User: The target is a bacterial DUF3630 family protein: MYVELEVDQEFAAICKQIKEENKSEAEWRLIESDSMFQTENYEGGFDATEMEFCFSYYDAAGREYWFQLPLAQVQEIAAGKSLKLYLREAEK

The starting nanobody, numbered sequentially, is: QVQLQESGGGSVQAGGSLKLSCAASGRISSVRYMGWFRQAPGQDREFVATISGIGYTYYADSVKGRFTISRDNAKNTGYLQMNSLKPEDTAVYYCAAKLSFRYSDIEEFDYWGQGTQVTVSS

Here is the predicted structure of the unmutated complex.
């Protein structure tokens, strides 16, 4: 079951930070556990097994949600493309 | 490899307080989650608390309002402040850490400490 969320400025800022690193997927794979990006309500890093970025979003009640984006979509968001995120509630 | 070392366990009387620490060492760039679990003799390991990299906390119902999890990311150290302790809090307390954002790892902690005994007497 997924929850939809529009890309906000906070998450777009993470996407811009990732784009500013100017790394290919192969380069991201090499630093997997060292890739961590954080804002007030989002955190994430690169999943070298799935070759995509994995993120957590925390809502106002403190509930955690997970979503994944390939690098190409992270770059599109960084460039200003409006996308919907499909979030799965984290299992505790 | 990452190593977790707990400290701060001991014996207290009911109503007392203890503060546990969990120092992470080794090859660490970031820790996604730190958590505390406990296990009393003859019982299954029980979740106590977790804290995310950005400070969001979650607690088992049995400890809400009495225990506070915190972390100092600069020191790679987590803490569990335990107040208003009860005899039923007696257990070995384990620190756990999850480092990766891997989807396949979402339900499992990667590293565990050796445990520290907490004993609460009447």
């Amino acid at each position: 079951m997924y929850v939809e969320l529009e890309v906000d400025q906070e998450f777009a800022a993470i996407c811009k930070q990732i784009k500013e690193e100017n790394k290919s997927e192969a380069e991201w794979r090499l630093i997997e556990s060292d890739s961590m990006f954080q804002t007030e309500n989002y955190e994430g890093g690169f999943d070298a097994t799935e070759m995509e970025f994995c993120f957590s979003y925390y809502d106002a009640a403190g509930r955690e949600y997970w979503f994944q984006l390939p690098l190409a979509q992270v770059q599109e968001i960084a460039a200003g493309k409006s996308l919907k995120l499909y979030l799965r509630e984290a299992e505790k | 490899q990452v190593q977790l070392q707990e400290s701060g366990g001991g014996s207290v009387q009911a109503g007392g307080s203890l503060k546990l620490s969990c120092a992470a060492s080794g090859r660490i760039s970031s820790v996604r989650y730190m958590g505390w679990f406990r296990q009393a003799p003859g019982q299954d390991r029980e979740f106590v608390a977790t804290i995310s990299g950005i400070g969001y906390t979650y607690y088992a119902d049995s400890v809400k309002g009495r225990f506070t999890i915190s972390r100092d990311n600069a020191k790679n150290t987590g803490y569990l402040q335990m107040n208003s302790l009860k005899p039923e809090d007696t257990a070995v307390y384990y620190c756990a850490a999850k480092l990766s954002f891997r989807y396949s790892d979402i339900e499992e902690f990667d590293y565990w400490g050796q445990g520290t005994q907490v004993t609460v007497s009447s």

All structures and outcomes here come from computed predictions, not measurements.

Suppose the binder gets S30T+Y103R. S30 hydrogen-bonds to the target's S33 backbone and lies against M36; Y103 meets target D47, Q68 and R88. What happens to binding?

Expert: Probably little change, so the start remains the incumbent. T30 keeps only target M36, and R103 only a backbone hydrogen bond to D47, suggesting the lost contacts matter little here.

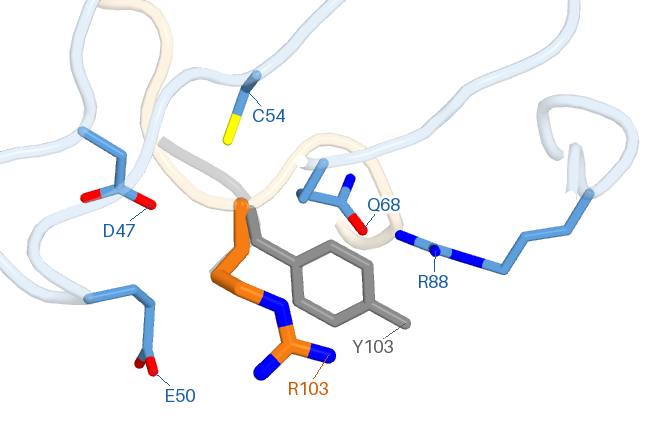
Y103R near target D47, Q68 and R88, with the old side chain gray, the new orange and the target blue. Each close-up shows one of several predicted models, with close polar atoms joined by dashes; the description keeps to bonds found in a majority of the models.

User: Does Y33M+F101H beat the incumbent? Y33 hydrogen-bonds to target E64, and F101 covers target M36, E43, G44 and G45.

Expert: No, it is predicted to bind far worse, with no reliable placement. Methionine cannot replace tyrosine's hydroxyl, and histidine is smaller and more polar than phenylalanine; either could be responsible.

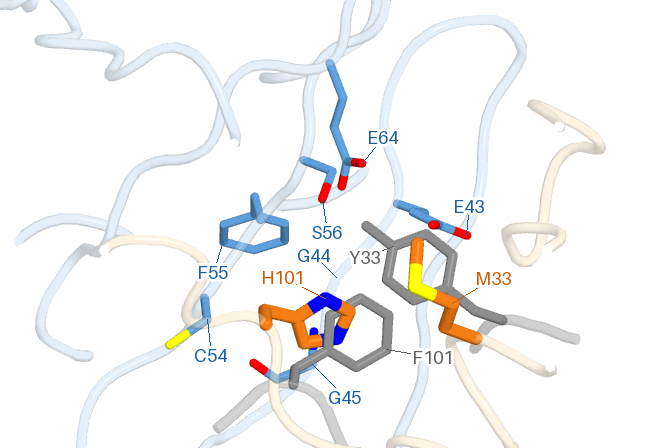
F101H+Y33M near target E43, G44 and E64.

User: Is Y56L+Y103V+I106V harmful or helpful? Y56 touches target N41, Y58 and G62; Y103, target D47, Q68 and R88; I106, target W66.

Expert: Very harmful, by prediction, and the binding arrangement is uncertain. Every side chain shrinks, perhaps leaving too little surface in contact.

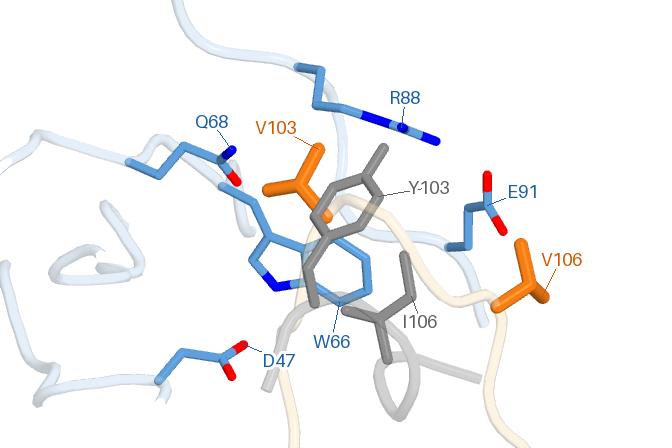
Y103V+I106V near target D47, W66 and R88.

User: Gain, loss or no change from S29F+S52G+F101L? S29 hydrogen-bonds to target D34, S52 rests on target Y58, and F101 covers the target's M36 and glycine patch.

Expert: A large predicted loss, without a trustworthy pose. Glycines expose flat backbone that may suit a ring better than leucine, though the other changes could contribute.

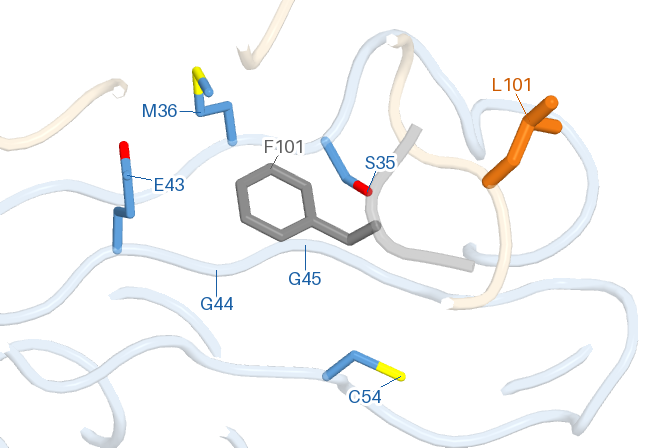
F101L, overlaid on the earlier pose, near target M36, G44 and G45.

User: Suppose we introduce R32G+Y56M. R32 hydrogen-bonds to target S56 and pairs with E64; Y56 touches target N41, Y58 and G62. What follows?

Expert: Binding would probably weaken, and no dependable pose emerges. Glycine may loosen CDR1, or methionine may pack less well, but the two cannot be separated.

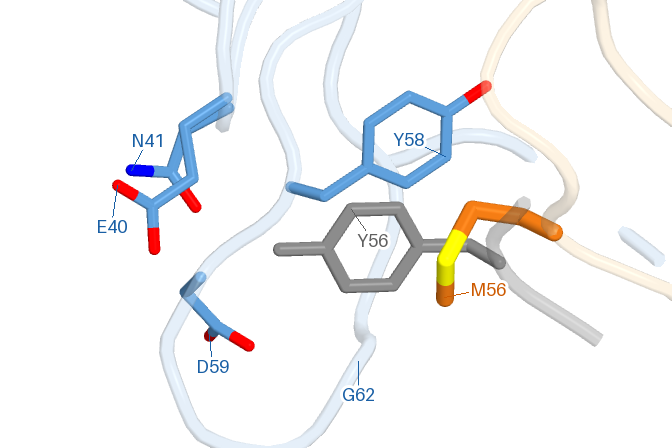
Y56M near target N41, Y58 and G62.

User: Is I28T+R32A+I54L a better binder? I28 has no steady contact, R32 holds target S56 and E64, and I54 lies against target Q38, N41, E43 and Y58.

Expert: Yes, it is predicted to be better and becomes the incumbent. T28 stays clear, A32 grazes target M36, and L54 adds a backbone hydrogen bond to target E43. Binder Y33 gains hydrogen bonds to target S56 and W66, possibly compensating for the arginine, whose salt bridge appears dispensable.

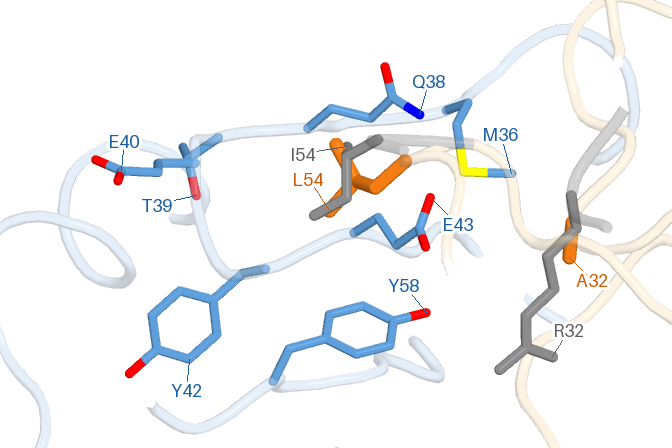
I54L+R32A near target M36, Q38, E43 and Y58.

User: Does S29M+V31I+D105S harm or help? S29 hydrogen-bonds to target S33 and D34, V31 brushes target M36, and D105 has no steady partner.

Expert: Neither, the prediction suggests, so the incumbent stays. M29 bonds to target D34 through its backbone, while I31 and S105 only skim target M36 and W66, probably too lightly to matter.

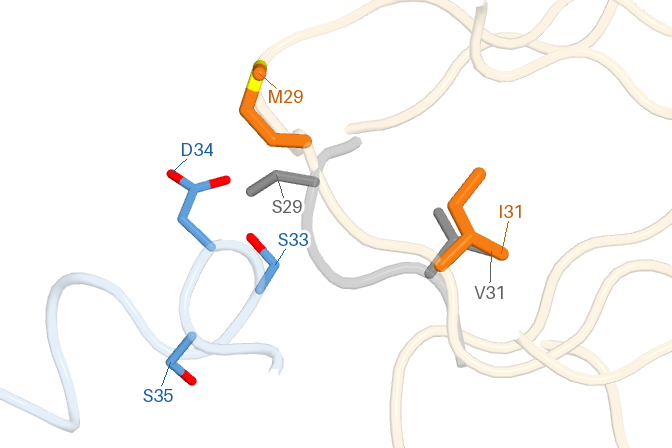
S29M+V31I near target S33, D34 and S35.

User: Gain, loss or no change from L54A+Y56R+Y58D? L54 contacts target Q38, E43 and Y58; Y56, target Y58; and the binder's Y58, target K92.

Expert: No predicted change, and it isn't kept. A54 retains target Q38 and E43, R56 lies on target Y58, and D58 hardly reaches target K92. The binder shifts, losing CDR1 hydrogen bonds while its K98 and S100 find target W66 and C54, which may balance out.

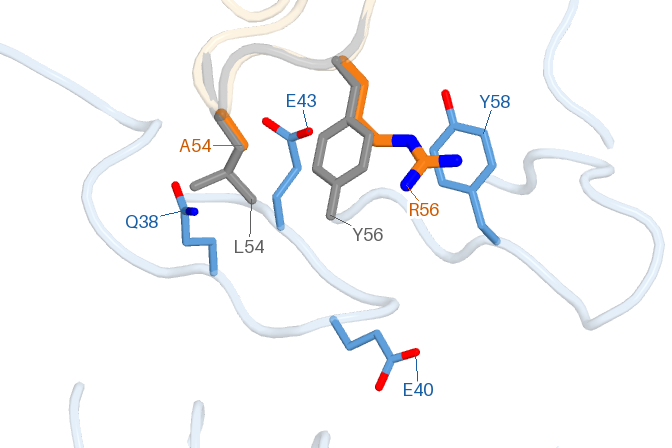
L54A+Y56R near target Q38, E43 and Y58, with the old binder overlaid on the new pose.

User: What would S29M+M34W do? S29 hydrogen-bonds to target S33 and D34, while M34 makes no steady contact.

Expert: Binding would likely improve greatly, making this the incumbent. M29 rests on target S33, and binder G53 and L54 gain target Q38 and N41, respectively. W34 has no steady target contact. Since S29M appeared in an earlier tie, tryptophan may be reshaping the loops from within, but the contacts don't establish that.

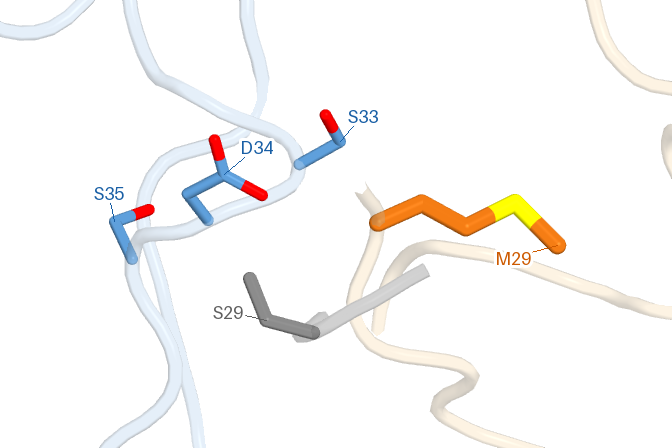
S29M near target S33, D34 and S35.

User: Does M29K+Y33K outdo the incumbent? M29 rests on target S33; Y33 hydrogen-bonds to target S56, E64 and W66.

Expert: No, it is modelled as a poorer binder. K29 and K33 form salt bridges with target D34 and E64, but K33 also approaches target K92's positive charge. That repulsion and the lost hydrogen bonds may outweigh the new pairings.

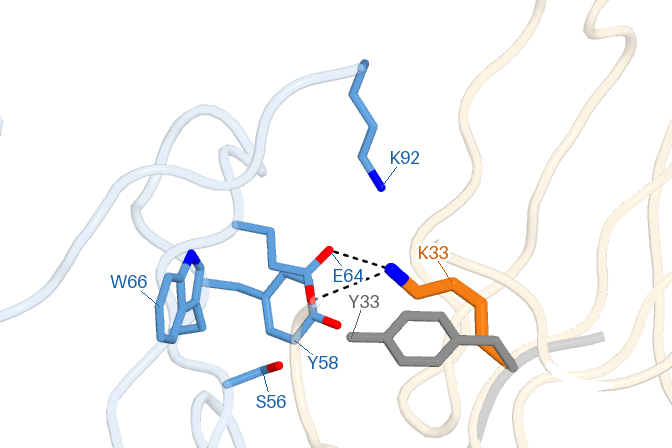
Y33K near target S56, E64, W66 and K92.

User: Is Y56W+F101Y harmful or helpful? Y56 sits on target Y58 and G62; F101 on target M36, E43, G44, C54 and F55.

Expert: Harmful, according to the prediction. Both keep their partners, and Y101 even adds a hydrogen bond to target E43. The contacts don't explain the decline.

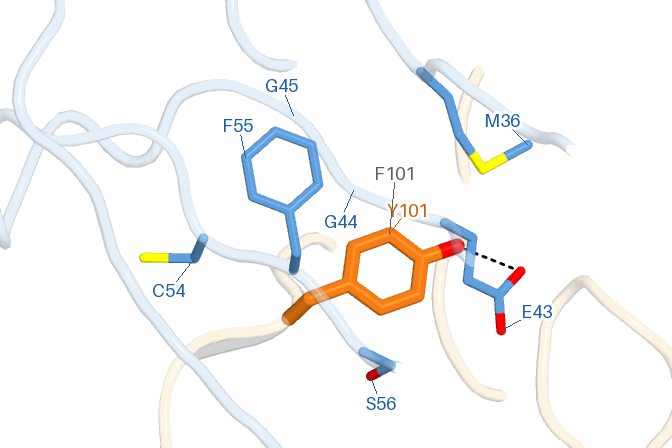
F101Y near target M36, E43, G44 and C54.

User: Gain, loss or no change from Y33R+D105S? Y33 bonds to target S56, E64 and W66; D105 still lacks a steady partner.

Expert: A predicted gain, giving a new incumbent. R33 forms a salt bridge with target E64, without the close approach to K92 that lysine showed, and binder Y58 now hydrogen-bonds to E64 too. S105 skims target W66, E91 and K92. Both changes plausibly suit the acidic surroundings, though neither is tested alone.

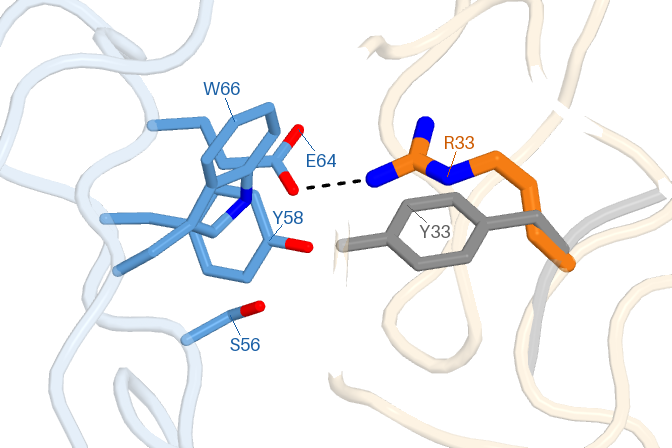
Y33R near target S56, E64 and W66.

User: Suppose we make G53Q+Y56F+Y103W. G53's backbone bonds to target Q38 and E43, Y56 lies on target Y58 and G62, and Y103 meets target W66 and R88. How does binding respond?

Expert: It would probably weaken sharply. Q53 reaches target M36 but loses Q38, F56 loses target G62, and W103 trades target R88 for A90 and K92. Added bulk may disrupt the backbone hydrogen bonds.

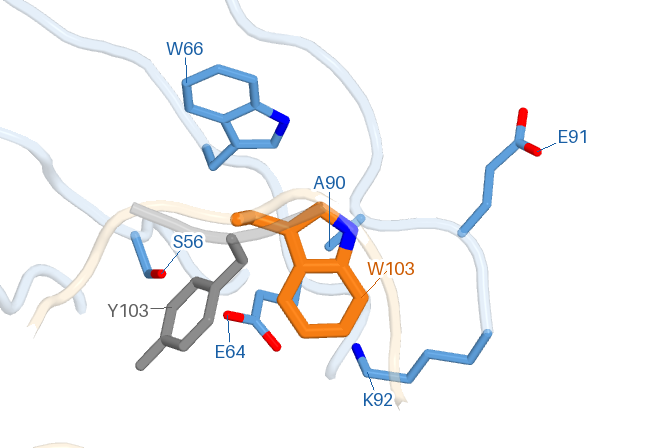
Y103W near target W66, A90 and K92.

User: Is T28S+G53N better than the incumbent? T28 grazes target D34; G53 bonds to target Q38 and E43.

Expert: No, it is predicted to be much poorer, with no credible placement. Position 28 is peripheral, so I suspect 53, where close backbone contact may leave little room for a side chain.

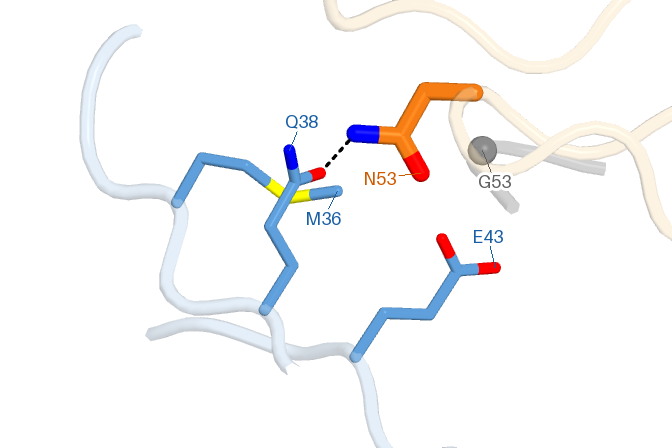
G53N near target M36, Q38 and E43.

User: Would R33L+Y56F harm or help? R33 pairs with target E64, and Y56 rests on target Y58 and G62.

Expert: The prediction is severe harm, and the pose is unresolved. Leucine offers the target's E64 neither charge nor hydrogen bond, a likely cost, although losing the binder's Y56 hydroxyl may also count.

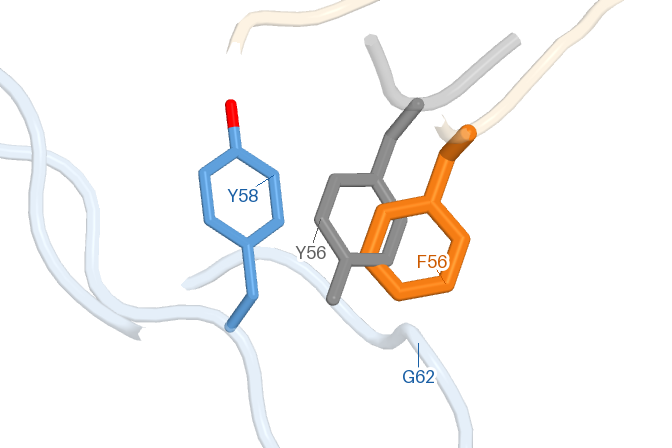
Y56F near target Y58 and G62.

User: Gain, loss or no change from T28K+R33M+R102W? T28 brushes target D34, R33 pairs with target E64, and R102 pairs with target D47 while touching E50 and C54.

Expert: A large computed loss, with no convincing complex. Replacing both arginines with nonpolar residues probably strands the target's acids.

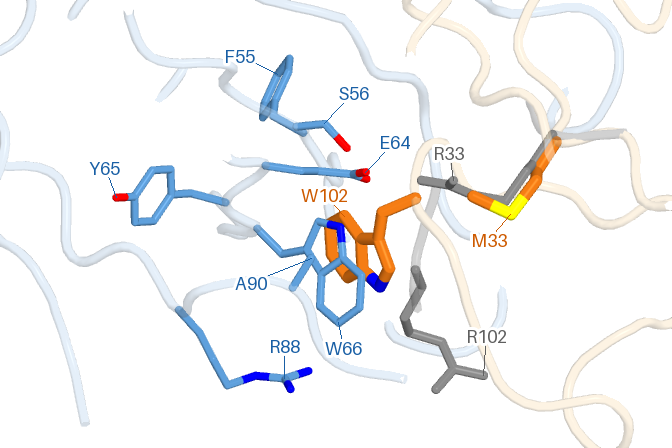
R102W+R33M, overlaid on the earlier pose, near target E64, W66 and R88.

User: What if we introduce T28I+S105D? T28 lightly touches target D34; S105, target W66, E91 and K92.

Expert: Binding would likely be much weaker. I28 only skims target S33 and D34, while D105 sits near target E91's negative charge. Binder Y58 and Y103 lose hydrogen bonds to target E64 and R88. Repulsion is plausible, though earlier designs tolerate D105, so any penalty seems to depend on context.

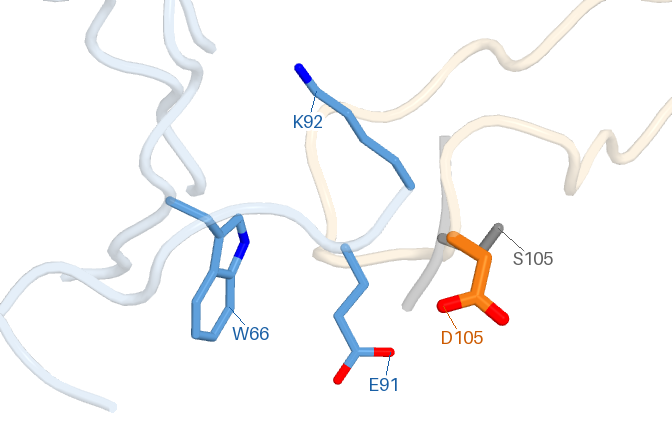
S105D near target W66, E91 and K92.

User: Does S30Q+F101T+R102E make a better binder? S30 meets target S33 and M36; F101, target M36, E43, G44 and C54; R102, target D47, E50 and C54.

Expert: No, a far poorer one is predicted, without a reliable pose. Threonine removes the ring, and glutamate would face the target's acids; both could hurt.

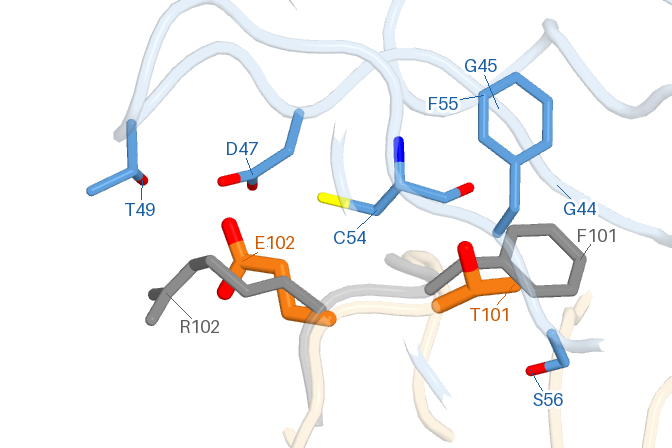
F101T+R102E, overlaid on the earlier pose, near target G44, D47 and C54.

User: Which design is best overall, and what does this target want?

Expert: The incumbent, carrying I28T+S29M+R32A+Y33R+M34W+I54L+D105S, has a confidently modelled interface and is predicted to bind far better than the start: QVQLQESGGGSVQAGGSLKLSCAASGRTMSVARWGWFRQAPGQDREFVATISGLGYTYYADSVKGRFTISRDNAKNTGYLQMNSLKPEDTAVYYCAAKLSFRYSSIEEFDYWGQGTQVTVSS

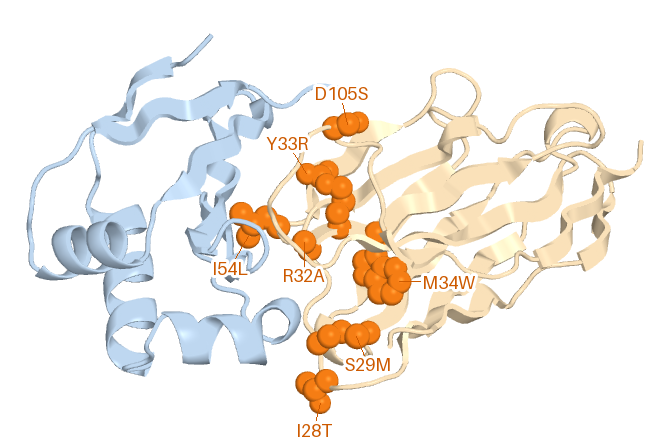
The final complex, with the target pale blue, the binder pale orange and changed side chains as orange spheres.

Because the changes come in groups, individual preferences are inferences. The predictions favor arginine at binder positions 33 and 102, facing target E64 and D47, and phenylalanine at 101, covering target M36, E43, G44 and C54. They favor binder G53 and L54, whose backbones reach the target's Q38–E43 stretch, with Y56 against target Y58. Binder M29 and S30 hold the target's S33–M36 edge, while Y103 and I106 rest on target W66. Tryptophan at binder position 34 accompanies the largest gain, and neutral serine suits 105.

They argue against lysine or aliphatic residues at binder position 33, larger residues at 53, replacing F101, and acids at 102 or, in this final setting, 105. An extra salt bridge or hydrogen bond does not guarantee better predicted binding.